# Fitting a nanobody to a Roadblock/LAMTOR2 domain

The surface this nanobody covers combines nonpolar strand residues, acidic loops and the end of the target's last helix. The target is a Roadblock/LAMTOR2 domain-containing protein from a Deltaproteobacteria bacterium. Every structure and outcome here is a computed prediction, with no laboratory measurement behind it.

Target sequence: MTFREILERIVLQTPGALAGAVMAADGIPIDELEREEGSVDLTAVAVEFQRVLDQARKVAGALYGPSGGGLEELILITSVHQLYFRQIDDEFFVTIALKTTGSLGKARYLVRSLLQELRDAL

Starting nanobody: EVQLVESGGGQVETGGSLRLSCQASGSTFSIYIYAWFRQRPGKEREFVATIRVKKGSTTYGSSVKGRFTISRDNAKSTVYLQMNSLKPEDTAVYYCYALVRGSNSWGQGTQVTVSS

Structure prediction before any mutation:
């Protein structure tokens, strides 16, 4: 499967999902999908979100050392949106944006079930 | 280890074109993403374009889409940025970037100046 096909499956099958993106290190956008144009632009916030992820990775490293505790997932919930992050491998991650009423659990389930397909598309 | 050297910068009039080159050396077979970034005067570094080595797919920043083209020559380990329809707002130091597993590399940068 391509990144586009995987993102379509996740975003269109998740109630309340607004957008999804695959990113590489340093906020490099690889592919993205918005359910409705202008709803959430994940590439516009990629650099700031990458800074949050980098700090989370430093916390994991401080707790578990260099051989353990890599960051796998992060959930950011605000009064406007929910953001779900999942590490695909060391250099790539996927992000899903949802309405506050969106099914975060469904998004997480679909991303985890398609994780190998995401890795194969790299 | 990968080393990157940019070339092709210079001065050009509005509406003109330039082609930037980036020569990679070292463990170049391990690179799986090349990218171009730029830093405009007084601004933070921003994304310009990327190309995936394996798939050949490209992605562009919104301000350059349709005007700039990233490409590469595998045999020469060289990445290009063709810049057309240049505007004064494109004046910046342009940096080549390479992503390998577990690390990244940046070039020293090349100046592009677009005059009115």
């Amino acid at each position: 499967m391509t990144f586009r096909e995987i993102l379509e499956r996740i975003v269109l099958q998740t109630p309340g999902a607004l957008a999804g993106a695959v990113m590489a290190a340093d906020g490099i956008p690889i592919d993205e999908l918005e359910r409705e144009e202008g709803s959430v632009d994940l590439t516009a916030v990629a650099v700031e979100f990458q800074r949050v992820l980098d700090q989370a990775r430093k916390v994991a490293g401080a707790l578990y050392g260099p051989s353990g505790g890599g960051l796998e997932e992060l959930i950011l919930i605000t009064s406007v949106h929910q953001l779900y992050f999942r590490q695909i491998d060391d250099e790539f991650f996927v992000t899903i944006a949802l309405k506050t009423t969106g099914s975060l659990g469904k998004a997480r389930y679909l991303v985890r079930s398609l994780l190998q397909e995401l890795r194969d598309a790299l | 280890e990968v080393q990157l050297v940019e070339s092709g910068g210079g001065q050009v009039e509005t509406g003109g074109s330039l082609r930037l080159s980036c020569q990679a050396s070292g463990s170049t077979f391990s690179i799986y993403i090349y990218a171009w970034f730029r830093q405009r005067p007084g601004k933070e570094r921003e994304f310009v374009a990327t190309i995936r080595v394996k798939k050949g797919s490209t992605t562009y920043g919104s301000s350059v889409k349709g005007r700039f083209t990233i490409s590469r020559d595998n045999a020469k380990s060289t990445v290009y940025l063709q810049m057309n329809s240049l505007k004064p707002e494109d004046t910046a130091v342009y940096y080549c970037y390479a992503l390998v597993r577990g690390s990244n590399s940046w070039g020293q940068g090349t100046q592009v100046t677009v005059s009115s």

Numbering runs sequentially along each chain, without an antibody scheme. Mutations are always in the nanobody, and the residues they contact are the target's. Each candidate is built from and compared with the working design, the best so far.

## 1. R52L and Y97R

Q: In CDR2, R52 lies against target I30 and L122 and hydrogen-bonds to the backbone of A121 and L122. In CDR3, Y97 rests on D26 and I28, hydrogen-bonding to D26. What do R52L and Y97R do?

A: Predicted affinity is essentially unchanged, so the starting design stays. L52 meets F3 and I30, while R97 keeps the tyrosine's partners and forms a salt bridge with D26. The new contacts may simply offset the lost hydrogen bonds.

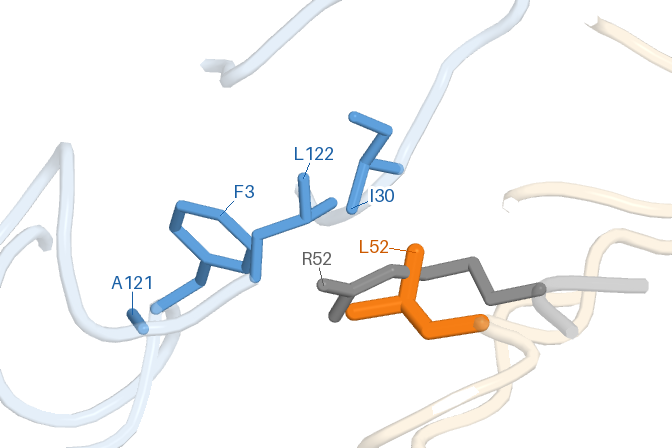
R52L beside target F3, I30, A121 and L122, with the old side chain gray, the new one orange and target residues blue. These views use one predicted model apiece and draw its polar contacts as dashes; the text goes by what most predictions agree on, which may be fewer bonds.

## 2. T59Y and L99F

Q: T59 in CDR2 touches target P29 and hydrogen-bonds to the I30 backbone, while L99 in CDR3 contacts A25. How do T59Y and L99F fare?

A: The calculation strongly disfavors them and finds no reliable binding arrangement. Either aromatic ring could be too bulky.

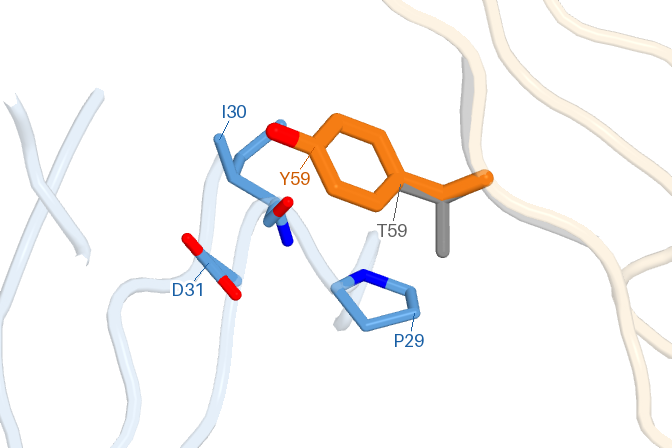
T59Y laid onto the earlier pose, near target P29, I30 and D31.

## 3. T50L and R101G

Q: T50 in CDR2 sits against target I28, and R101 in CDR3 forms a salt bridge with D89. What follows from T50L and R101G?

A: By the model, this candidate is less likely to bind, and its placement is uncertain. Glycine gives up the charge pairing, and leucine may crowd I28.

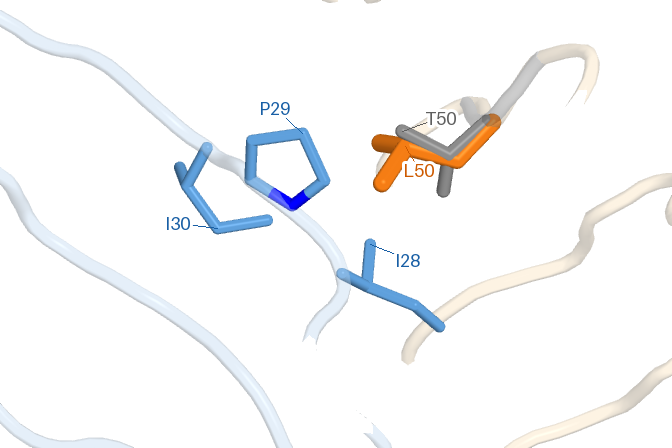
T50L laid onto the earlier pose, near target I28, P29 and I30.

## 4. T59N and V100I

Q: T59 contacts target P29 and the I30 backbone, while V100 in CDR3 only grazes E91. What about T59N with V100I?

A: Predicted affinity increases, and this becomes the working design. N59 lies against I30 and hydrogen-bonds to E32 and the P29 backbone, while binder K55 gains contact with L122. I100 remains peripheral, which makes the asparagine's amide the likelier contributor, though neither mutation is tested alone.

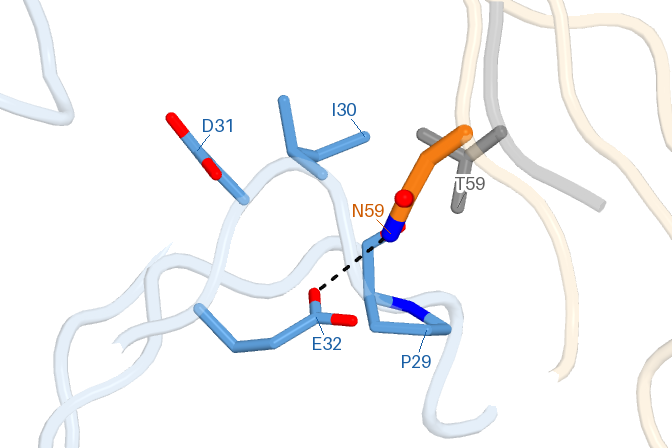
T59N beside target P29, I30, D31 and E32.

## 5. R52Y and N104Y

Q: R52 contacts target I30 and L122, including the L122 backbone, and N104 in CDR3 hydrogen-bonds to D26. What happens with R52Y and N104Y?

A: Binding becomes far less likely, by the model, which cannot place the nanobody dependably. One or both sites may lack room for tyrosine.

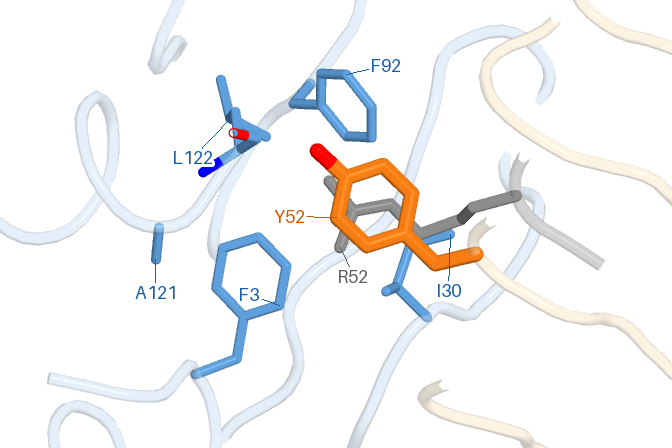
R52Y among target F3, I30, F92, A121 and L122.

## 6. R52L and K55R

Q: R52 still meets target I30 and L122, and its CDR2 neighbor K55 leans on L122. How does R52L perform alongside K55R?

A: The calculation favors the pair, and both are carried forward. L52 covers I30, while R55 touches A121 and hydrogen-bonds to the backbone of D120 and A121. The labor is plausibly well divided, with leucine on the nonpolar surface and arginine reaching carbonyls at the helix end.

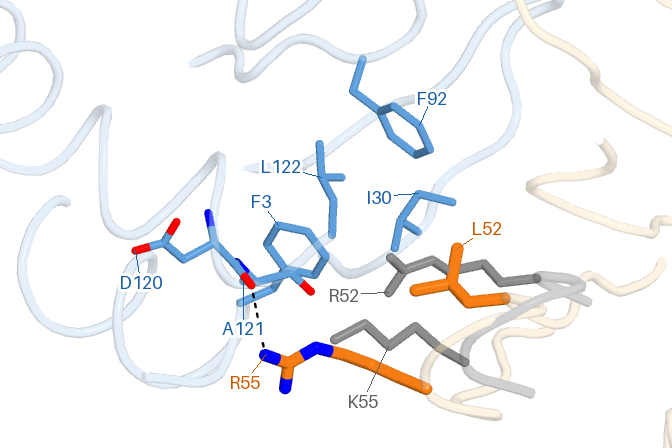
R52L and K55R near target F3, I30, F92, D120, A121 and L122.

## 7. Y97W and G102S

Q: Y97 hydrogen-bonds to target D26 and rests on I28, while the backbone of G102 in CDR3 hydrogen-bonds to E91. Where do Y97W and G102S lead?

A: Predicted affinity decreases sharply, and no trustworthy complex emerges. Tryptophan is larger and lacks the hydroxyl that suits D26, a possible cause, although serine may contribute.

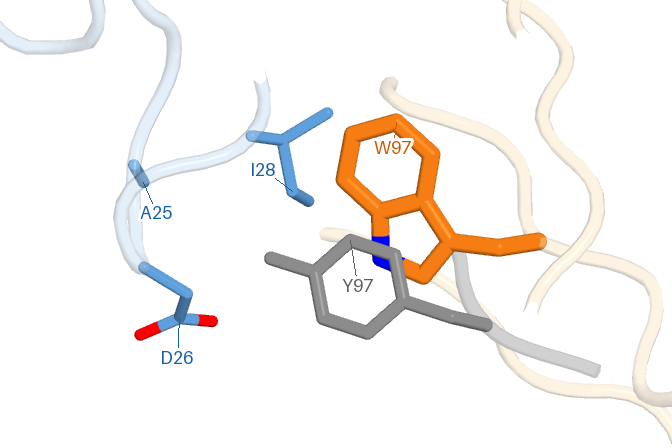
Y97W beside target A25, D26 and I28.

## 8. R55N and N59T

Q: R55 hydrogen-bonds to the target backbone at D120 and A121, and N59 engages P29, I30 and E32. What is the effect of R55N and N59T?

A: This candidate is heavily disfavored by the calculation. N55 makes no lasting contact, and T59 hydrogen-bonds only to the I30 backbone. Binder K54 picks up the D120 backbone, but framework F47 leaves I28. Both replacements appear too short for their predecessors' jobs.

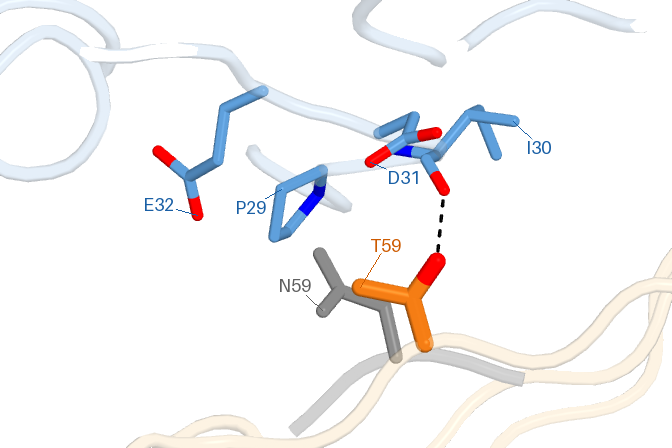
N59T beside target P29, I30, D31 and E32.

## 9. Y97S and L99F

Q: Y97 spans target D26 and I28, and L99 now lies against E91. What do Y97S and L99F bring?

A: The model rates binding as much less likely and settles on no convincing arrangement. Serine probably cannot cover I28 while reaching D26. L99F also appears in candidate 2, another steep drop, so it is suspect too.

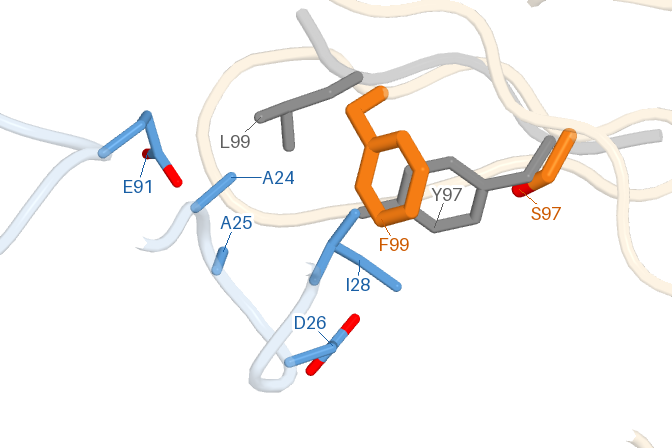
L99F and Y97S near target A24, A25, D26, I28 and E91.

## 10. Y32E and G102T

Q: Y32 in CDR1 rests on target E91, which also hydrogen-bonds to the G102 backbone. How do Y32E and G102T compare?

A: Predicted affinity holds about level, and the working design stays. E32 of the binder puts a negative charge near target D89, and T102 only brushes E91. Both look unhelpful, so the contacts do not explain the tolerance.

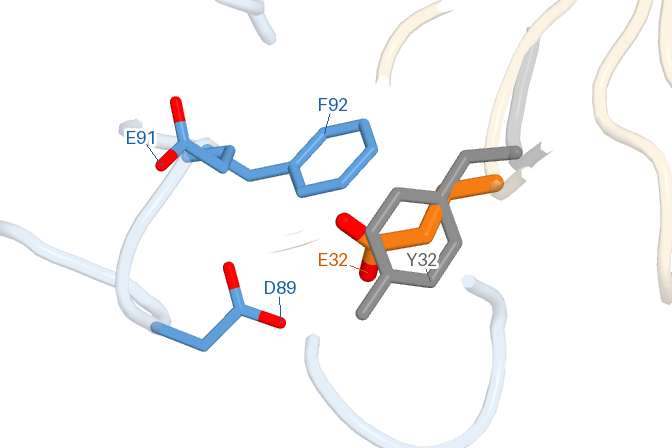
Y32E near target D89, E91 and F92.

## 11. T50V and N104H

Q: T50 touches target I28, and N104 hydrogen-bonds to D26. What comes of T50V and N104H?

A: This candidate is more likely to bind, by the model, and becomes the working design. V50 contacts both I28 and I30, binder I33 gains I28, and H104 keeps the bond to D26. Valine swaps threonine's hydroxyl for a methyl at similar size, which probably suits these isoleucines, though histidine may share the credit.

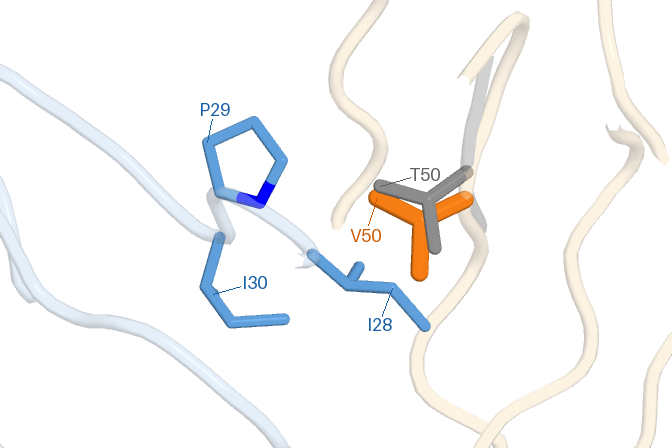
T50V beside target I28, P29 and I30.

## 12. I33A and N59T

Q: I33 in CDR1 nestles against target I28 and F92. N59 hydrogen-bonds to E32 and the backbone of P29 and I30. What happens with I33A and N59T?

A: There is a large decrease in predicted affinity. A33 has no stable partner, and T59 stays with P29 and I30 but misses E32. V50 also loses I30, and H104 its bond to D26, suggesting that the smaller side chains loosen the wider interface.

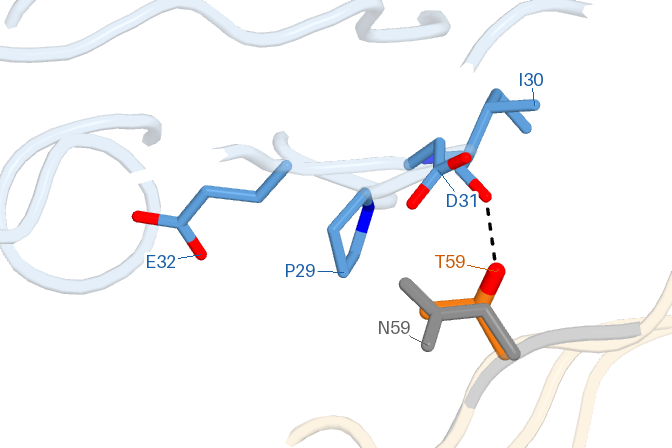
N59T with target P29, I30, D31 and E32.

## 13. L52I and N59Q

Q: L52 contacts target I30 and L122, while N59 bonds along the strand from P29 to E32. How are L52I and N59Q received?

A: The calculation disfavors them strongly, leaving the binding geometry unresolved. Both preserve chemistry while altering shape, so branching at 52, length at 59, or both may matter.

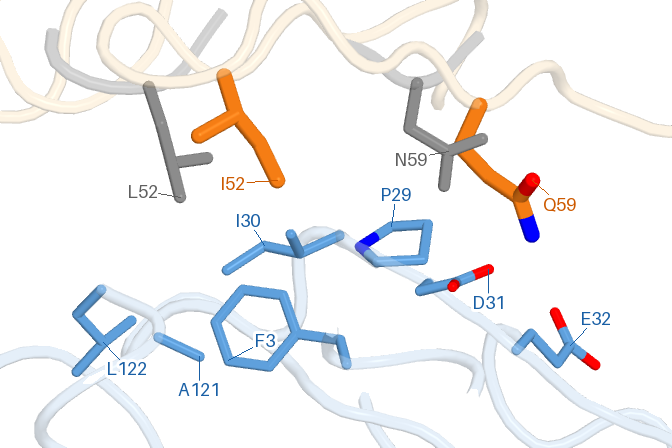
N59Q and L52I near target F3, P29, I30, D31, E32, A121 and L122.

## 14. A35W and V50T

Q: A35 in CDR1 just skims target I28, and V50 covers I28 and I30. What do A35W and V50T do?

A: Predicted affinity decreases steeply, with no credible docked structure. Earlier working designs accommodate T50, so crowding by tryptophan is the likelier main cause.

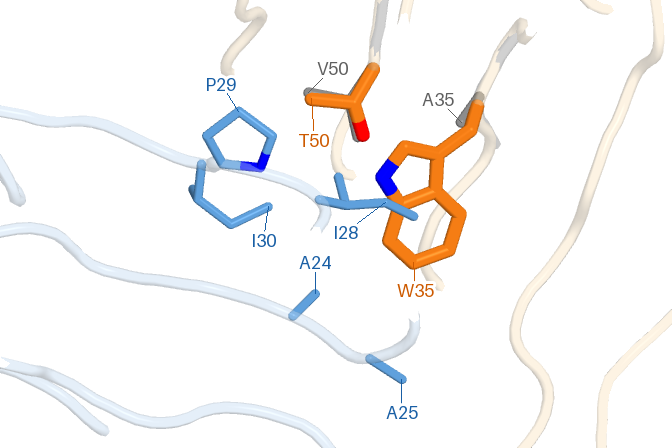
A35W and V50T laid onto the earlier pose, near target A24, A25, I28, P29 and I30.

## 15. N59T and H104N

Q: N59 engages target P29, I30 and E32, and H104 hydrogen-bonds to D26. What if N59T and H104N restore the starting residues?

A: The candidate is disfavored by the calculation. N104 still bonds to D26, but T59 again misses E32, V50 loses I30, and R101 loses a salt bridge with D90. The contacts point more toward position 59, without isolating it.

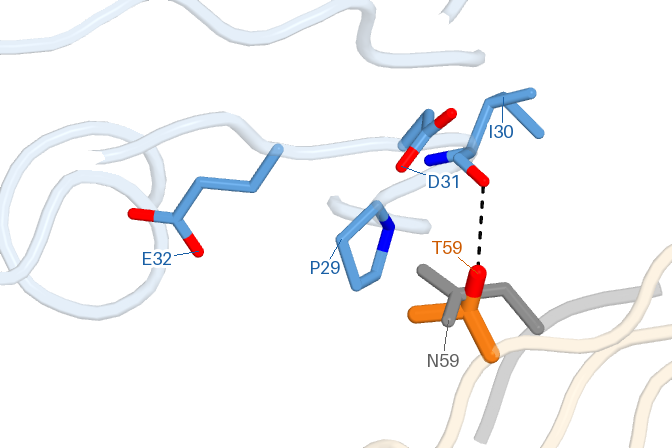
N59T next to target P29, I30, D31 and E32.

## 16. I33V and N59I

Q: I33 meets target I28 and F92, and N59 hydrogen-bonds to E32 and the nearby backbone. How do I33V and N59I turn out?

A: By the model, binding is far less likely, and the nanobody's position is undetermined. Isoleucine's side chain cannot form hydrogen bonds, and valine may fill the nonpolar patch less fully.

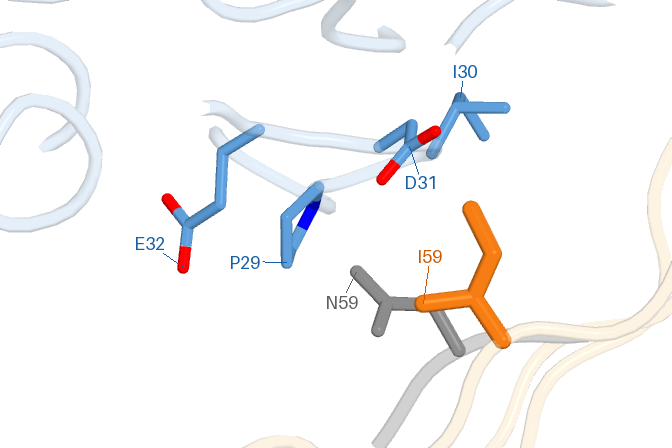
N59I beside target P29, I30, D31 and E32.

## 17. R55Y and N59L

Q: R55 bonds to the target backbone at D120 and A121, and N59 to P29, I30 and E32. What results from R55Y and N59L?

A: Predicted affinity decreases greatly. Y55 keeps a bond to the A121 backbone, while L59 touches P29 and D31 without hydrogen bonding. Binder K54 and L99 gain contacts, but Y32, I33 and V50 lose some. Leucine resembles asparagine in size, so the missing amide is a plausible cause, alongside the lost arginine.

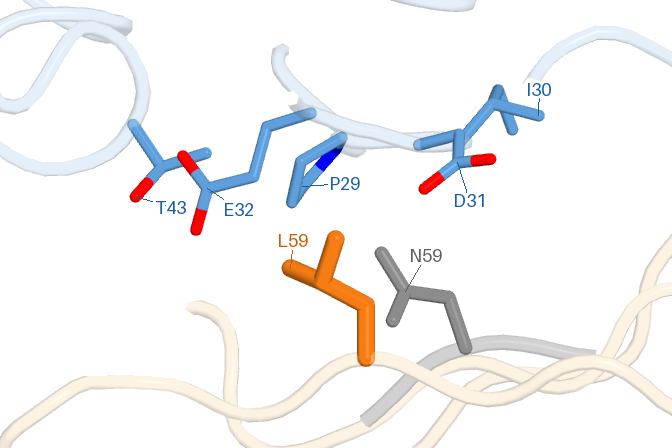
N59L near target P29, I30, D31, E32 and T43.

## 18. Y32K and S57T

Q: Y32 lies against target E91 and F92, while S57 in CDR2 has no consistent partner. What do Y32K and S57T change?

A: The calculation favors this candidate, and both mutations are kept. K32 forms salt bridges with D89 and E91, T57 only grazes I30, and R55 no longer rests on A121. Charge pairing with the acidic loop is the likely benefit, although glutamate's tolerance in candidate 10 shows that charge is not the whole story.

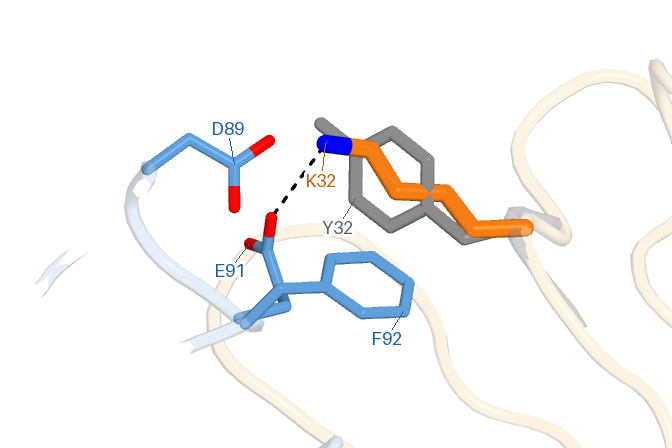
Y32K near target D89, E91 and F92.

## What this target wants from a binder

Candidate 18 is the best overall, with a confidently modelled interface and predicted affinity far above the start. It carries Y32K, T50V, R52L, K55R, S57T, T59N, V100I and N104H.

Final nanobody: EVQLVESGGGQVETGGSLRLSCQASGSTFSIKIYAWFRQRPGKEREFVAVILVKRGTTNYGSSVKGRFTISRDNAKSTVYLQMNSLKPEDTAVYYCYALIRGSHSWGQGTQVTVSS

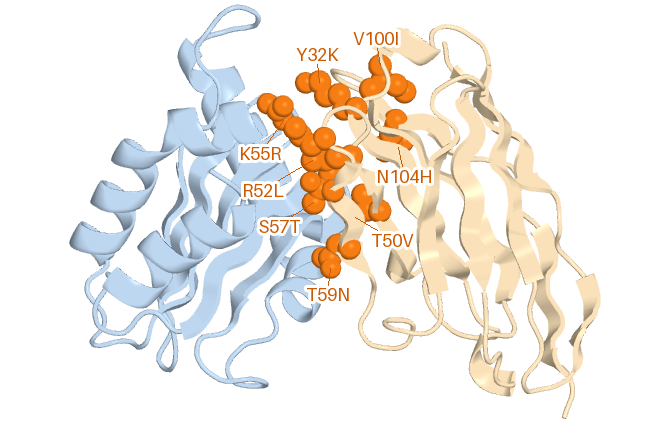
The final complex, with the target pale blue, the binder pale orange and side chains that differ from the start as orange spheres.

The predictions favor a snug nonpolar center. Binder I33, F37, F47, V50 and L52 together cover target I28, P29 and I30, extending to F3, F92 and L122.

Around that center, they favor well-placed polar groups: asparagine at 59 for target E32 and the strand backbone, arginine at 55 for the helix end, and Y97 and H104 for D26. Binder K32 and R101 supply positive charge to the acidic loop from D89 to E91.

Since mutations come in pairs, individual blame remains an inference. Still, the calculation disfavors candidates that replace N59 or R55, shrink I33, put serine or tryptophan at 97, or add large aromatic rings at 35, 52, 59, 99 or 104.